# Mutating a nanobody against ribosomal protein uL24

The target is bacterial large ribosomal subunit protein uL24.

Target sequence: MRLRVGDRVKVITGKDVGQVSRISRVIPKMNKVIVEGVNTARRHQRPQSGTMQGGIIDKDMPIDASNVMIVCEECGPTKVGKRFDDRGKHRVCRKCGGDL

Starting nanobody, numbered sequentially rather than by an antibody scheme: EVQLVESGGGVVQPGGSLRLSCAASGFTLSTYAMYWYRQAAGIERELIASIYRKGYRDYVDSVKGRFTISRDNSENTMYLQMNSLRAEDTGLYYCAKDPSPYGGRSGGGGKLADVWGQGTLVTVSS

Co-folded model of the target and the binder:
């Protein structure tokens, strides 16, 4: 999977299309991501330790990684390229060559 | 201190125009991706327009063709030109700053925006 936690992404299909946010979790085995504030659903959550109470909460649910496009802070929505150099293999914006 | 201050909101008839301003202080606006959001009563804020560091501009479908995001680097100010206004455009309009300090993706602790203005009210009514 080319996407990582913290990536800025744009939702390109579905009910949240056009929204830009950051990836909070990656699920590589299923090719899915969780994006903050995207695909939010109500869930029953059991009580946990500390101050958190059980009950109904809003939870961001996984979406297919193909439903988002990485966003370069320079160029906007873009495709992932790769560069090999002294630091090894790393992701770059295919429009400007900047690190992603 | 880093601040964003919106202005230019008001009451306008359907079909009218308004220009919102977002004055930035404490940072150089053109070195960050910047956003406009709006919030109607009882609804969460929605992103409506974005401007990226090289000037690429993006919009949600509901405002595309009617709204234009822009900036004036000499005045350190971002704008939202709103044309052909409709009743559903009524709401509080906020500008917001992306937290990315180095062109990387890890700034701001996972949130898209780290600094918000106070909002300026736009009312579209006949």
């Amino acid at each position: 999977m080319r996407l990582r936690v913290g990536d800025r992404v744009k939702v390109i299909t579905g009910k949240d299309v056009g929204q830009v946010s950051r990836i909070s979790r990656v699920i590589p085995k299923m090719n899915k991501v969780i994006v903050e504030g995207v695909n939010t659903a109500r869930r029953h959550q059991r009580p946990q330790s500390g101050t958190m109470q059980g009950g109904i909460i809003d939870k961001d649910m996984p979406i297919d990684a193909s439903n988002v496009m990485i966003v370069c802070e320079e160029c906007g929505p873009t495709k992932v390229g790769k560069r090999f150099d002294d630091r090894g293999k790393h992701r770059v914006c295919r429009k400007c060559g900047g690190d992603l | 201190e880093v601040q964003l201050v919106e202005s230019g909101g008001g009451v306008v008839q359907p079909g009218g125009s308004l220009r919102l301003s977002c004055a930035a202080s404490g940072f150089t606006l053109s070195t960050y991706a910047m956003y406009w959001y709006r919030q109607a009563a009882g609804i969460e804020r929605e992103l409506i327009a974005s401007i990226y560091r090289k000037g690429y501009r993006d919009y949600v479908d509901s405002v595309k063709g009617r709204f234009t995001i822009s900036r004036d680097n000499s005045e350190n100010t971002m704008y939202l030109q709103m044309n052909s206004l409709r009743a559903e455009d009524t709401g509080l309009y906020y500008c917001a700053k992306d937290p990315s300090p180095y062109g990387g993706r890890s700034g701001g602790g996972g949130k898209l925006a780290d600094v918000w203005g106070q909002g300026t009210l736009v009312t579209v009514s006949s």

All structures and outcomes here are computational predictions about the interface, not measurements.

## Ser100Arg

What happens when Ser100, in the binder's CDR3 loop, becomes arginine? The mutant is expected to be a much weaker binder. Serine hydrogen-bonds to target Glu73, whereas the arginine variant finds no reliable binding arrangement. Although its charge complements glutamate, arginine may be too bulky here. The starting design remains the parent sequence.

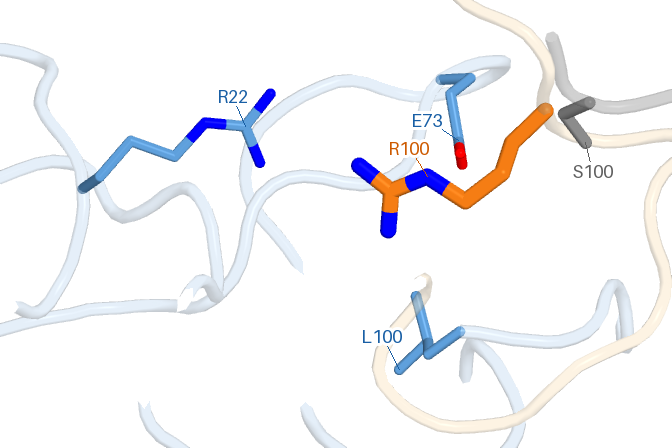
Ser100Arg, with the old side chain gray, the new one orange, and target Arg22, Glu73 and Leu100 blue. Dashes in these pictures mark polar contacts in a single prediction; some don't hold up in repeat predictions, and the text doesn't count them.

## Tyr102Trp

How does a larger aromatic ring fare at CDR3 position 102? Tyr102Trp is disfavored by the calculation and is dropped. Tyrosine only grazes target Glu73, while tryptophan lies against Arg8, Val71, Cys72 and Glu73, with a backbone hydrogen bond to the last. Binder Leu47 also gains contact with target Gln19. However, binder Asp98 loses its salt bridge to target Arg22, which may outweigh these gains.

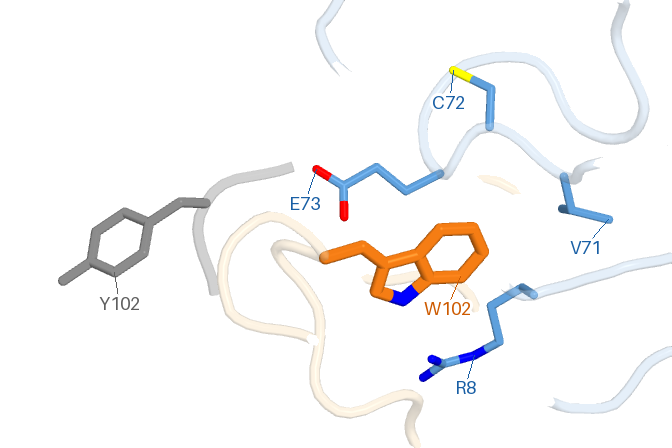
Tyr102Trp with target Arg8, Val71, Cys72 and Glu73.

## Arg57Lys and Pro99Val

What follows from pairing Arg57Lys in CDR2 with Pro99Val in CDR3? Together they are predicted to stabilize the complex, and both enter the parent sequence. Position 57 has no persistent target contact before or after, and position 99 still only brushes target Arg22. Elsewhere, binder framework residue Leu47 gains packing and a backbone hydrogen bond with target Gln19, though binder Glu44 approaches the similarly charged target Asp58. The benefit may be indirect, and neither mutation can be credited alone.

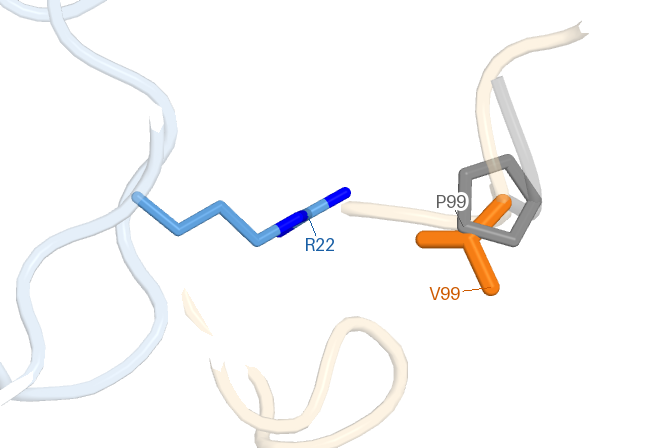
Pro99Val with target Arg22.

## Gly110Gln

Does it matter if CDR3 Gly110 becomes glutamine? Predicted binding is essentially unchanged, so the parent sequence keeps glycine. Both residues make only glancing contact with target Arg22 and Glu36, suggesting that there is room for a side chain but that glutamine gains little from it.

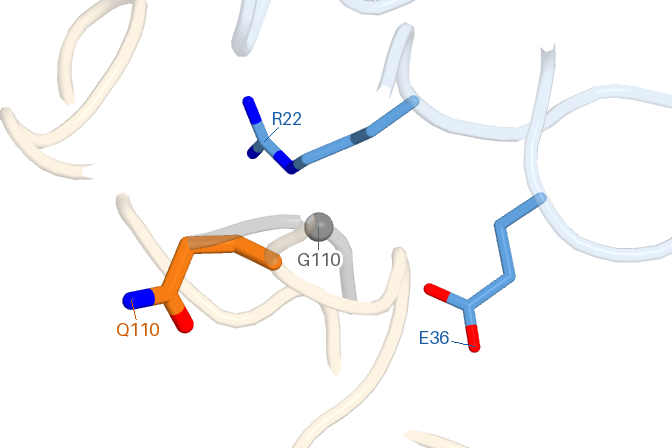
Gly110Gln with target Arg22 and Glu36.

## Lys111Glu

What does reversing the charge at CDR3 position 111 do? Lys111Glu is expected to give a weaker binder and is not kept. The backbone hydrogen bond to target Arg22 survives, so the contacts do not explain the loss. Repulsion from nearby target Glu36 is one possibility.

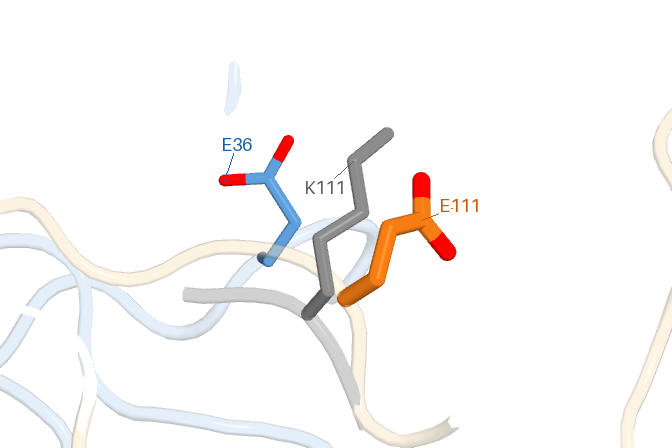
Lys111Glu with target Glu36.

## Ala33Val and Leu112Arg

How does the binder respond to Ala33Val in CDR1 together with Leu112Arg in CDR3? The calculation strongly disfavors this step, and the parent sequence stands. Ala33 scarcely reaches target Glu73, but Leu112 rests against target Arg8, Val20 and Ser21. The double mutant cannot be placed with confidence. A positive charge beside target Arg8 is a plausible cause, although the two mutations are not separated.

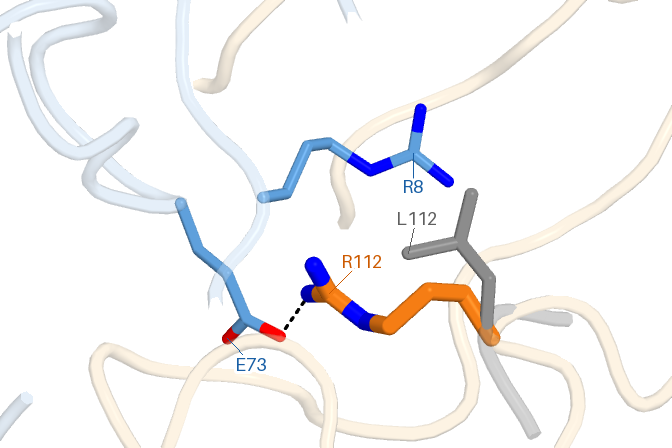
Leu112Arg with target Arg8 and Glu73, the old binder overlaid on the new pose.

## Asp98Gln

What if CDR3 Asp98 becomes a neutral glutamine? This mutation is predicted to destabilize the complex greatly and is discarded. Aspartate forms salt bridges with target Arg8 and Arg22, despite lying near target Glu73. With glutamine, no dependable pose emerges, suggesting that negative charge at this position helps anchor the loop.

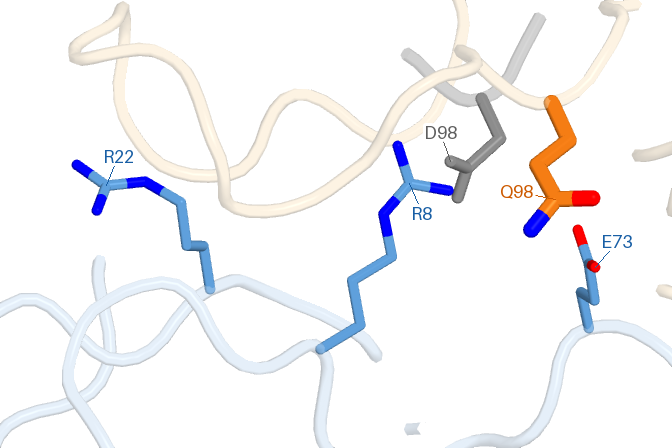
Asp98Gln with target Arg8, Arg22 and Glu73.

## Gly110Ser

How does a small polar residue fare at binder position 110? Gly110Ser is neither favored nor disfavored by the calculation, and glycine stays. Where glycine made only marginal contact, serine touches target Ser24 and hydrogen-bonds to Glu36. Binder Asp98 also no longer sits close to target Glu73. The new hydrogen bond may merely replace one made with water.

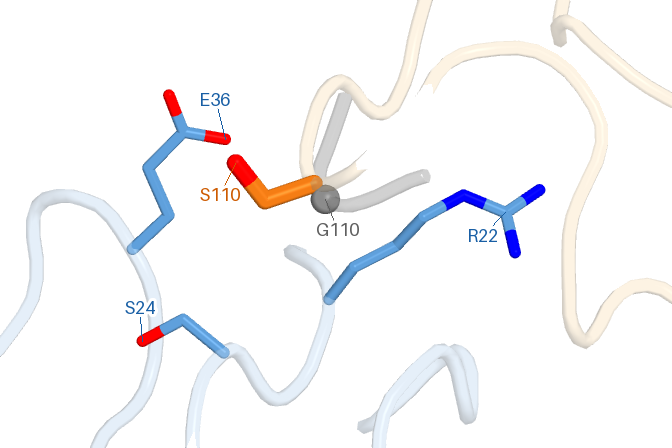
Gly110Ser with target Arg22, Ser24 and Glu36.

## Leu112Asp

What does an acidic residue do at binder position 112, near target Arg8? Leu112Asp is expected to be a far weaker binder and is set aside. Leucine's packing against target Arg8, Val20 and Ser21 gives way to an uncertain pose. This single mutation suggests that the site needs nonpolar bulk more than charge, which also fits the earlier step containing arginine here.

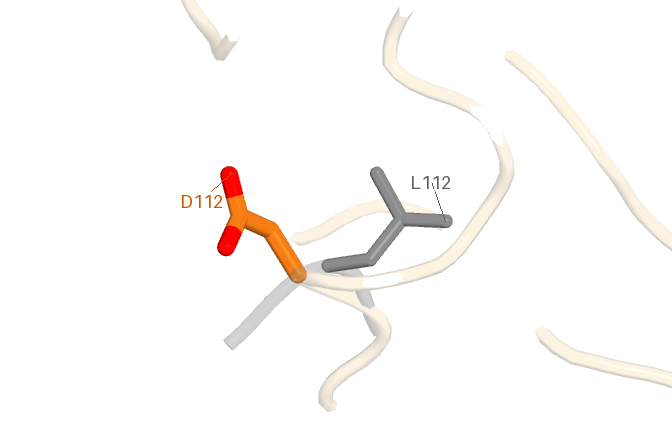
Leu112Asp, with the old binder overlaid on the new pose.

## Gly110Met

What about a long nonpolar side chain at binder position 110? Gly110Met is favored by the calculation and joins the parent sequence. Glycine only skimmed target Arg22 and Glu36, whereas methionine packs against target Val5 and Ser24. It probably covers nonpolar surface that the shorter serine and the polar glutamine could not use as well.

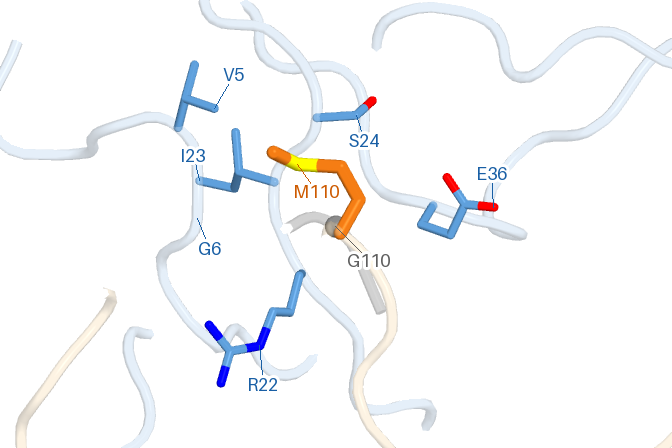
Gly110Met with target Val5, Gly6, Arg22, Ile23, Ser24 and Glu36.

## Ser100Gly

What comes of removing the side chain at binder position 100? Ser100Gly is expected to make a stronger binder and is carried forward. In the parent sequence, serine now only grazes target Arg8, Arg22 and Glu73, while glycine makes a backbone hydrogen bond to Arg8.

Neighboring contacts shift too. Binder Pro101 settles against target Glu73, and binder Met110 against target Gly6 and Arg22, while binder Tyr102 and Gly103 lose their backbone hydrogen bonds to Glu73. Glycine may let the loop fit a tight space, consistent with the poor result for arginine.

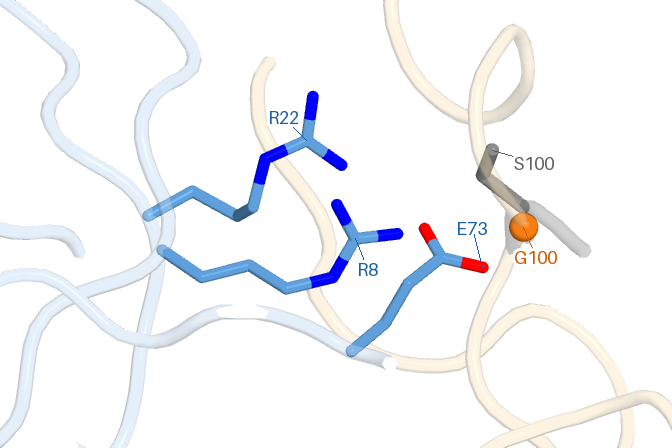
Ser100Gly with target Arg8, Arg22 and Glu73.

## Tyr52Lys and Gly100Arg

How do added positive charges in CDR2 and CDR3 affect the complex? Tyr52Lys with Gly100Arg is predicted to destabilize it severely, so neither is retained. Binder Tyr52 lies across target Val71, Glu73, Cys75 and Gly76, and the Gly100 backbone bonds to target Arg8. The mutant has no well-defined placement. Arginine at position 100 was already strongly disfavored alone, so lysine's share is unknown.

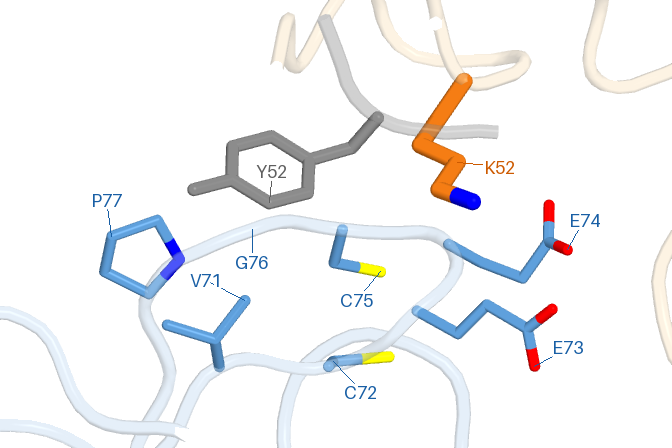
Tyr52Lys with target Val71 through Pro77.

## Arg105Glu

What is the effect of a charge reversal at CDR3 position 105? Arg105Glu leaves expected binding about the same and is not adopted. Neither residue holds a lasting target contact in this background, which probably explains why the charge matters little.

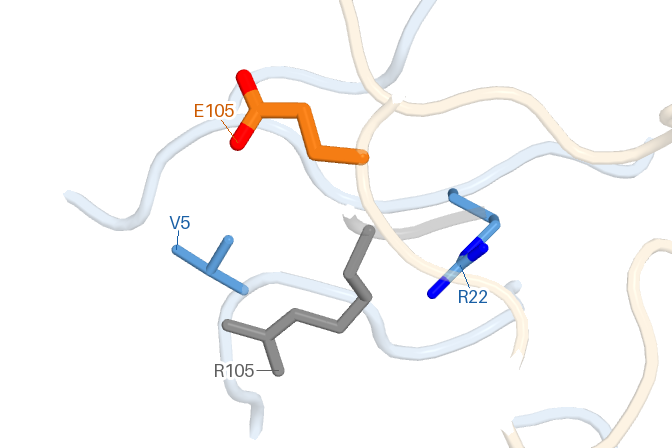
Arg105Glu with target Val5 and Arg22.

## Tyr56Leu and Asp58Arg

What happens when CDR2 takes both Tyr56Leu and Asp58Arg? The pair is heavily disfavored by the calculation, leaving the parent sequence unchanged. Binder Tyr56 packs against target Cys75 and Pro77, and binder Asp58 forms a salt bridge with target Lys10. After mutation, the docking is unreliable. Arginine could turn that attraction into repulsion, but this step does not isolate it.

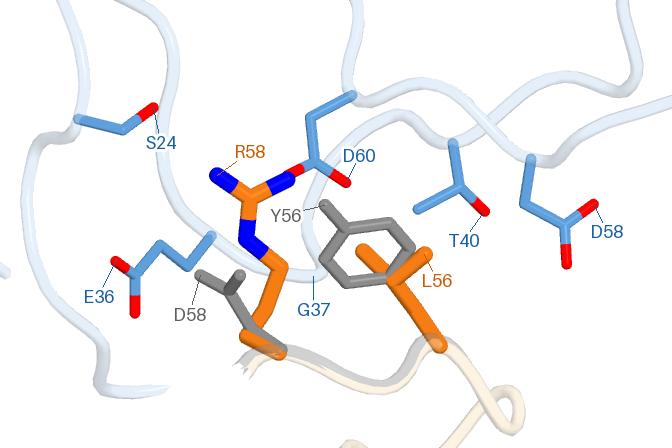
Tyr56Leu and Asp58Arg with target Ser24, Glu36, Gly37, Thr40, Asp58 and Asp60, the old binder overlaid on the new pose.

## Tyr56Val

How does valine compare with tyrosine at binder position 56? The two are predicted to bind about equally well, and tyrosine stays. Valine keeps contact with target Cys75 but gives up Pro77, which binder Tyr52 picks up, perhaps compensating. A backbone hydrogen bond between binder Arg53 and target Glu74 and some CDR3 packing also disappear, without evident net cost.

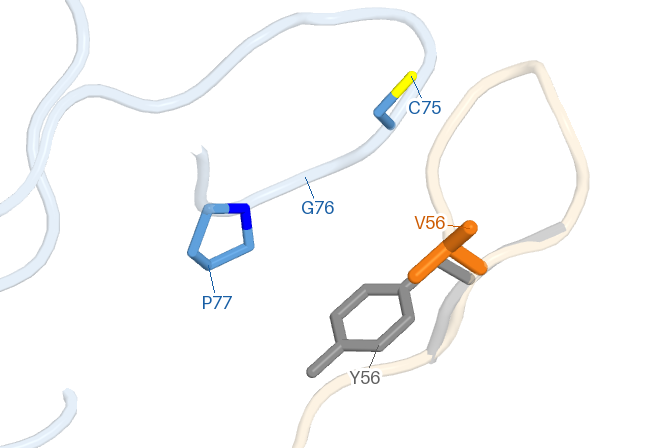
Tyr56Val with target Cys75, Gly76 and Pro77.

## Tyr56Glu

And what does glutamate do at the same position? Tyr56Glu makes little difference to computed stability and is not carried forward. Again the new residue touches target Cys75 while binder Tyr52 takes over target Pro77. This tolerance points toward Asp58Arg as the likelier problem in the earlier pair, without proving it.

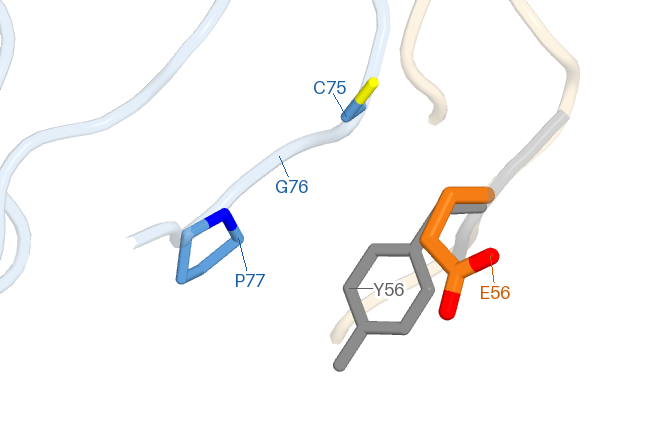
Tyr56Glu with target Cys75, Gly76 and Pro77.

## Pro101Ser

What changes when CDR3 Pro101 becomes serine? The calculation has no clear preference, so proline remains. Packing against target Glu73 is exchanged for backbone and side-chain hydrogen bonds to it, and binder Met110 regains contact with target Val5. These gains may be offset by the loss of proline's rigidity and packing.

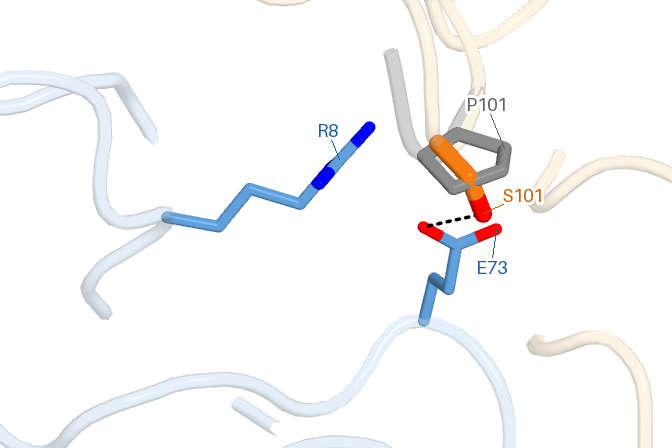
Pro101Ser with target Arg8 and Glu73.

## Tyr52Trp

How does enlarging the ring at CDR2 position 52 play out? Tyr52Trp is expected to be a much weaker binder and is rejected. Tryptophan retains tyrosine's contacts with target Val71, Glu73, Cys75 and Gly76 and adds Arg8 and Val20. Yet binder Arg53 loses its backbone-to-backbone hydrogen bond with target Glu73. The larger ring may pry the two backbones apart.

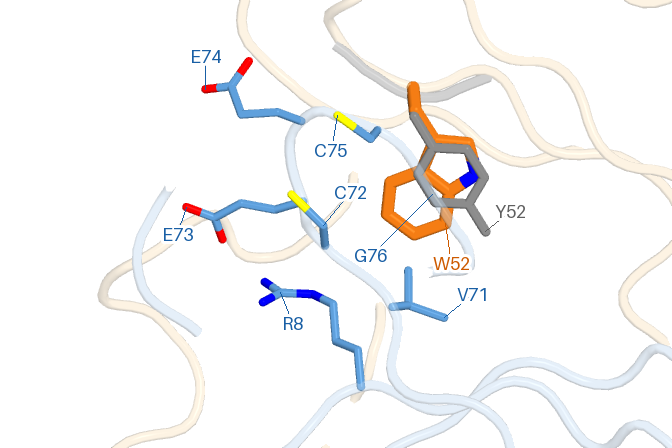
Tyr52Trp with target Arg8 and Val71 through Gly76.

## The final design and what uL24 wants from a binder

The best design carries Arg57Lys, Pro99Val, Ser100Gly and Gly110Met. It is expected to be a far stronger binder than the starting nanobody, and its interface is predicted with confidence.

Final sequence: EVQLVESGGGVVQPGGSLRLSCAASGFTLSTYAMYWYRQAAGIERELIASIYRKGYKDYVDSVKGRFTISRDNSENTMYLQMNSLRAEDTGLYYCAKDVGPYGGRSGGGMKLADVWGQGTLVTVSS

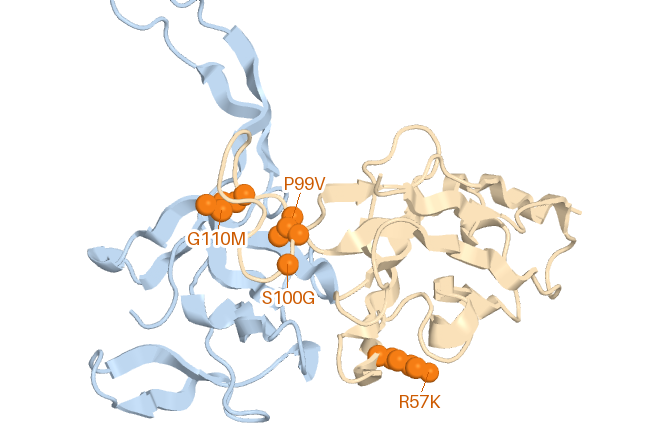
The final complex, with the target pale blue, the binder pale orange, and side chains that differ from the start as orange spheres.

In CDR2, the predictions favor tyrosine at position 52, lying against the target's Val71 to Gly76 stretch. Beside it, binder Arg53 and Lys54 pair their backbones with the target's Glu73 and Glu74 segment, and Arg53 adds salt bridges to both glutamates. Framework Leu47 and Val60 extend the interface over target Gly18 to Val20.

Facing the target's basic residues, the predictions favor acidic ones: binder Asp98 opposite Arg8 and, less certainly, binder Asp58 opposite Lys10. The rest of CDR3 does best with tiny glycine at 100, long nonpolar methionine at 110, lysine rather than glutamate at 111, and hydrophobic leucine at 112. Binder positions 56, 101 and 105 tolerate the single mutations tried.

The calculations argue against arginine at 100, neutralizing Asp98, placing a charge at 112, and tryptophan at 52 or 102. Both tryptophans add contacts yet are disfavored, suggesting that extra packing is worth little when it disturbs existing backbone pairing or salt bridges.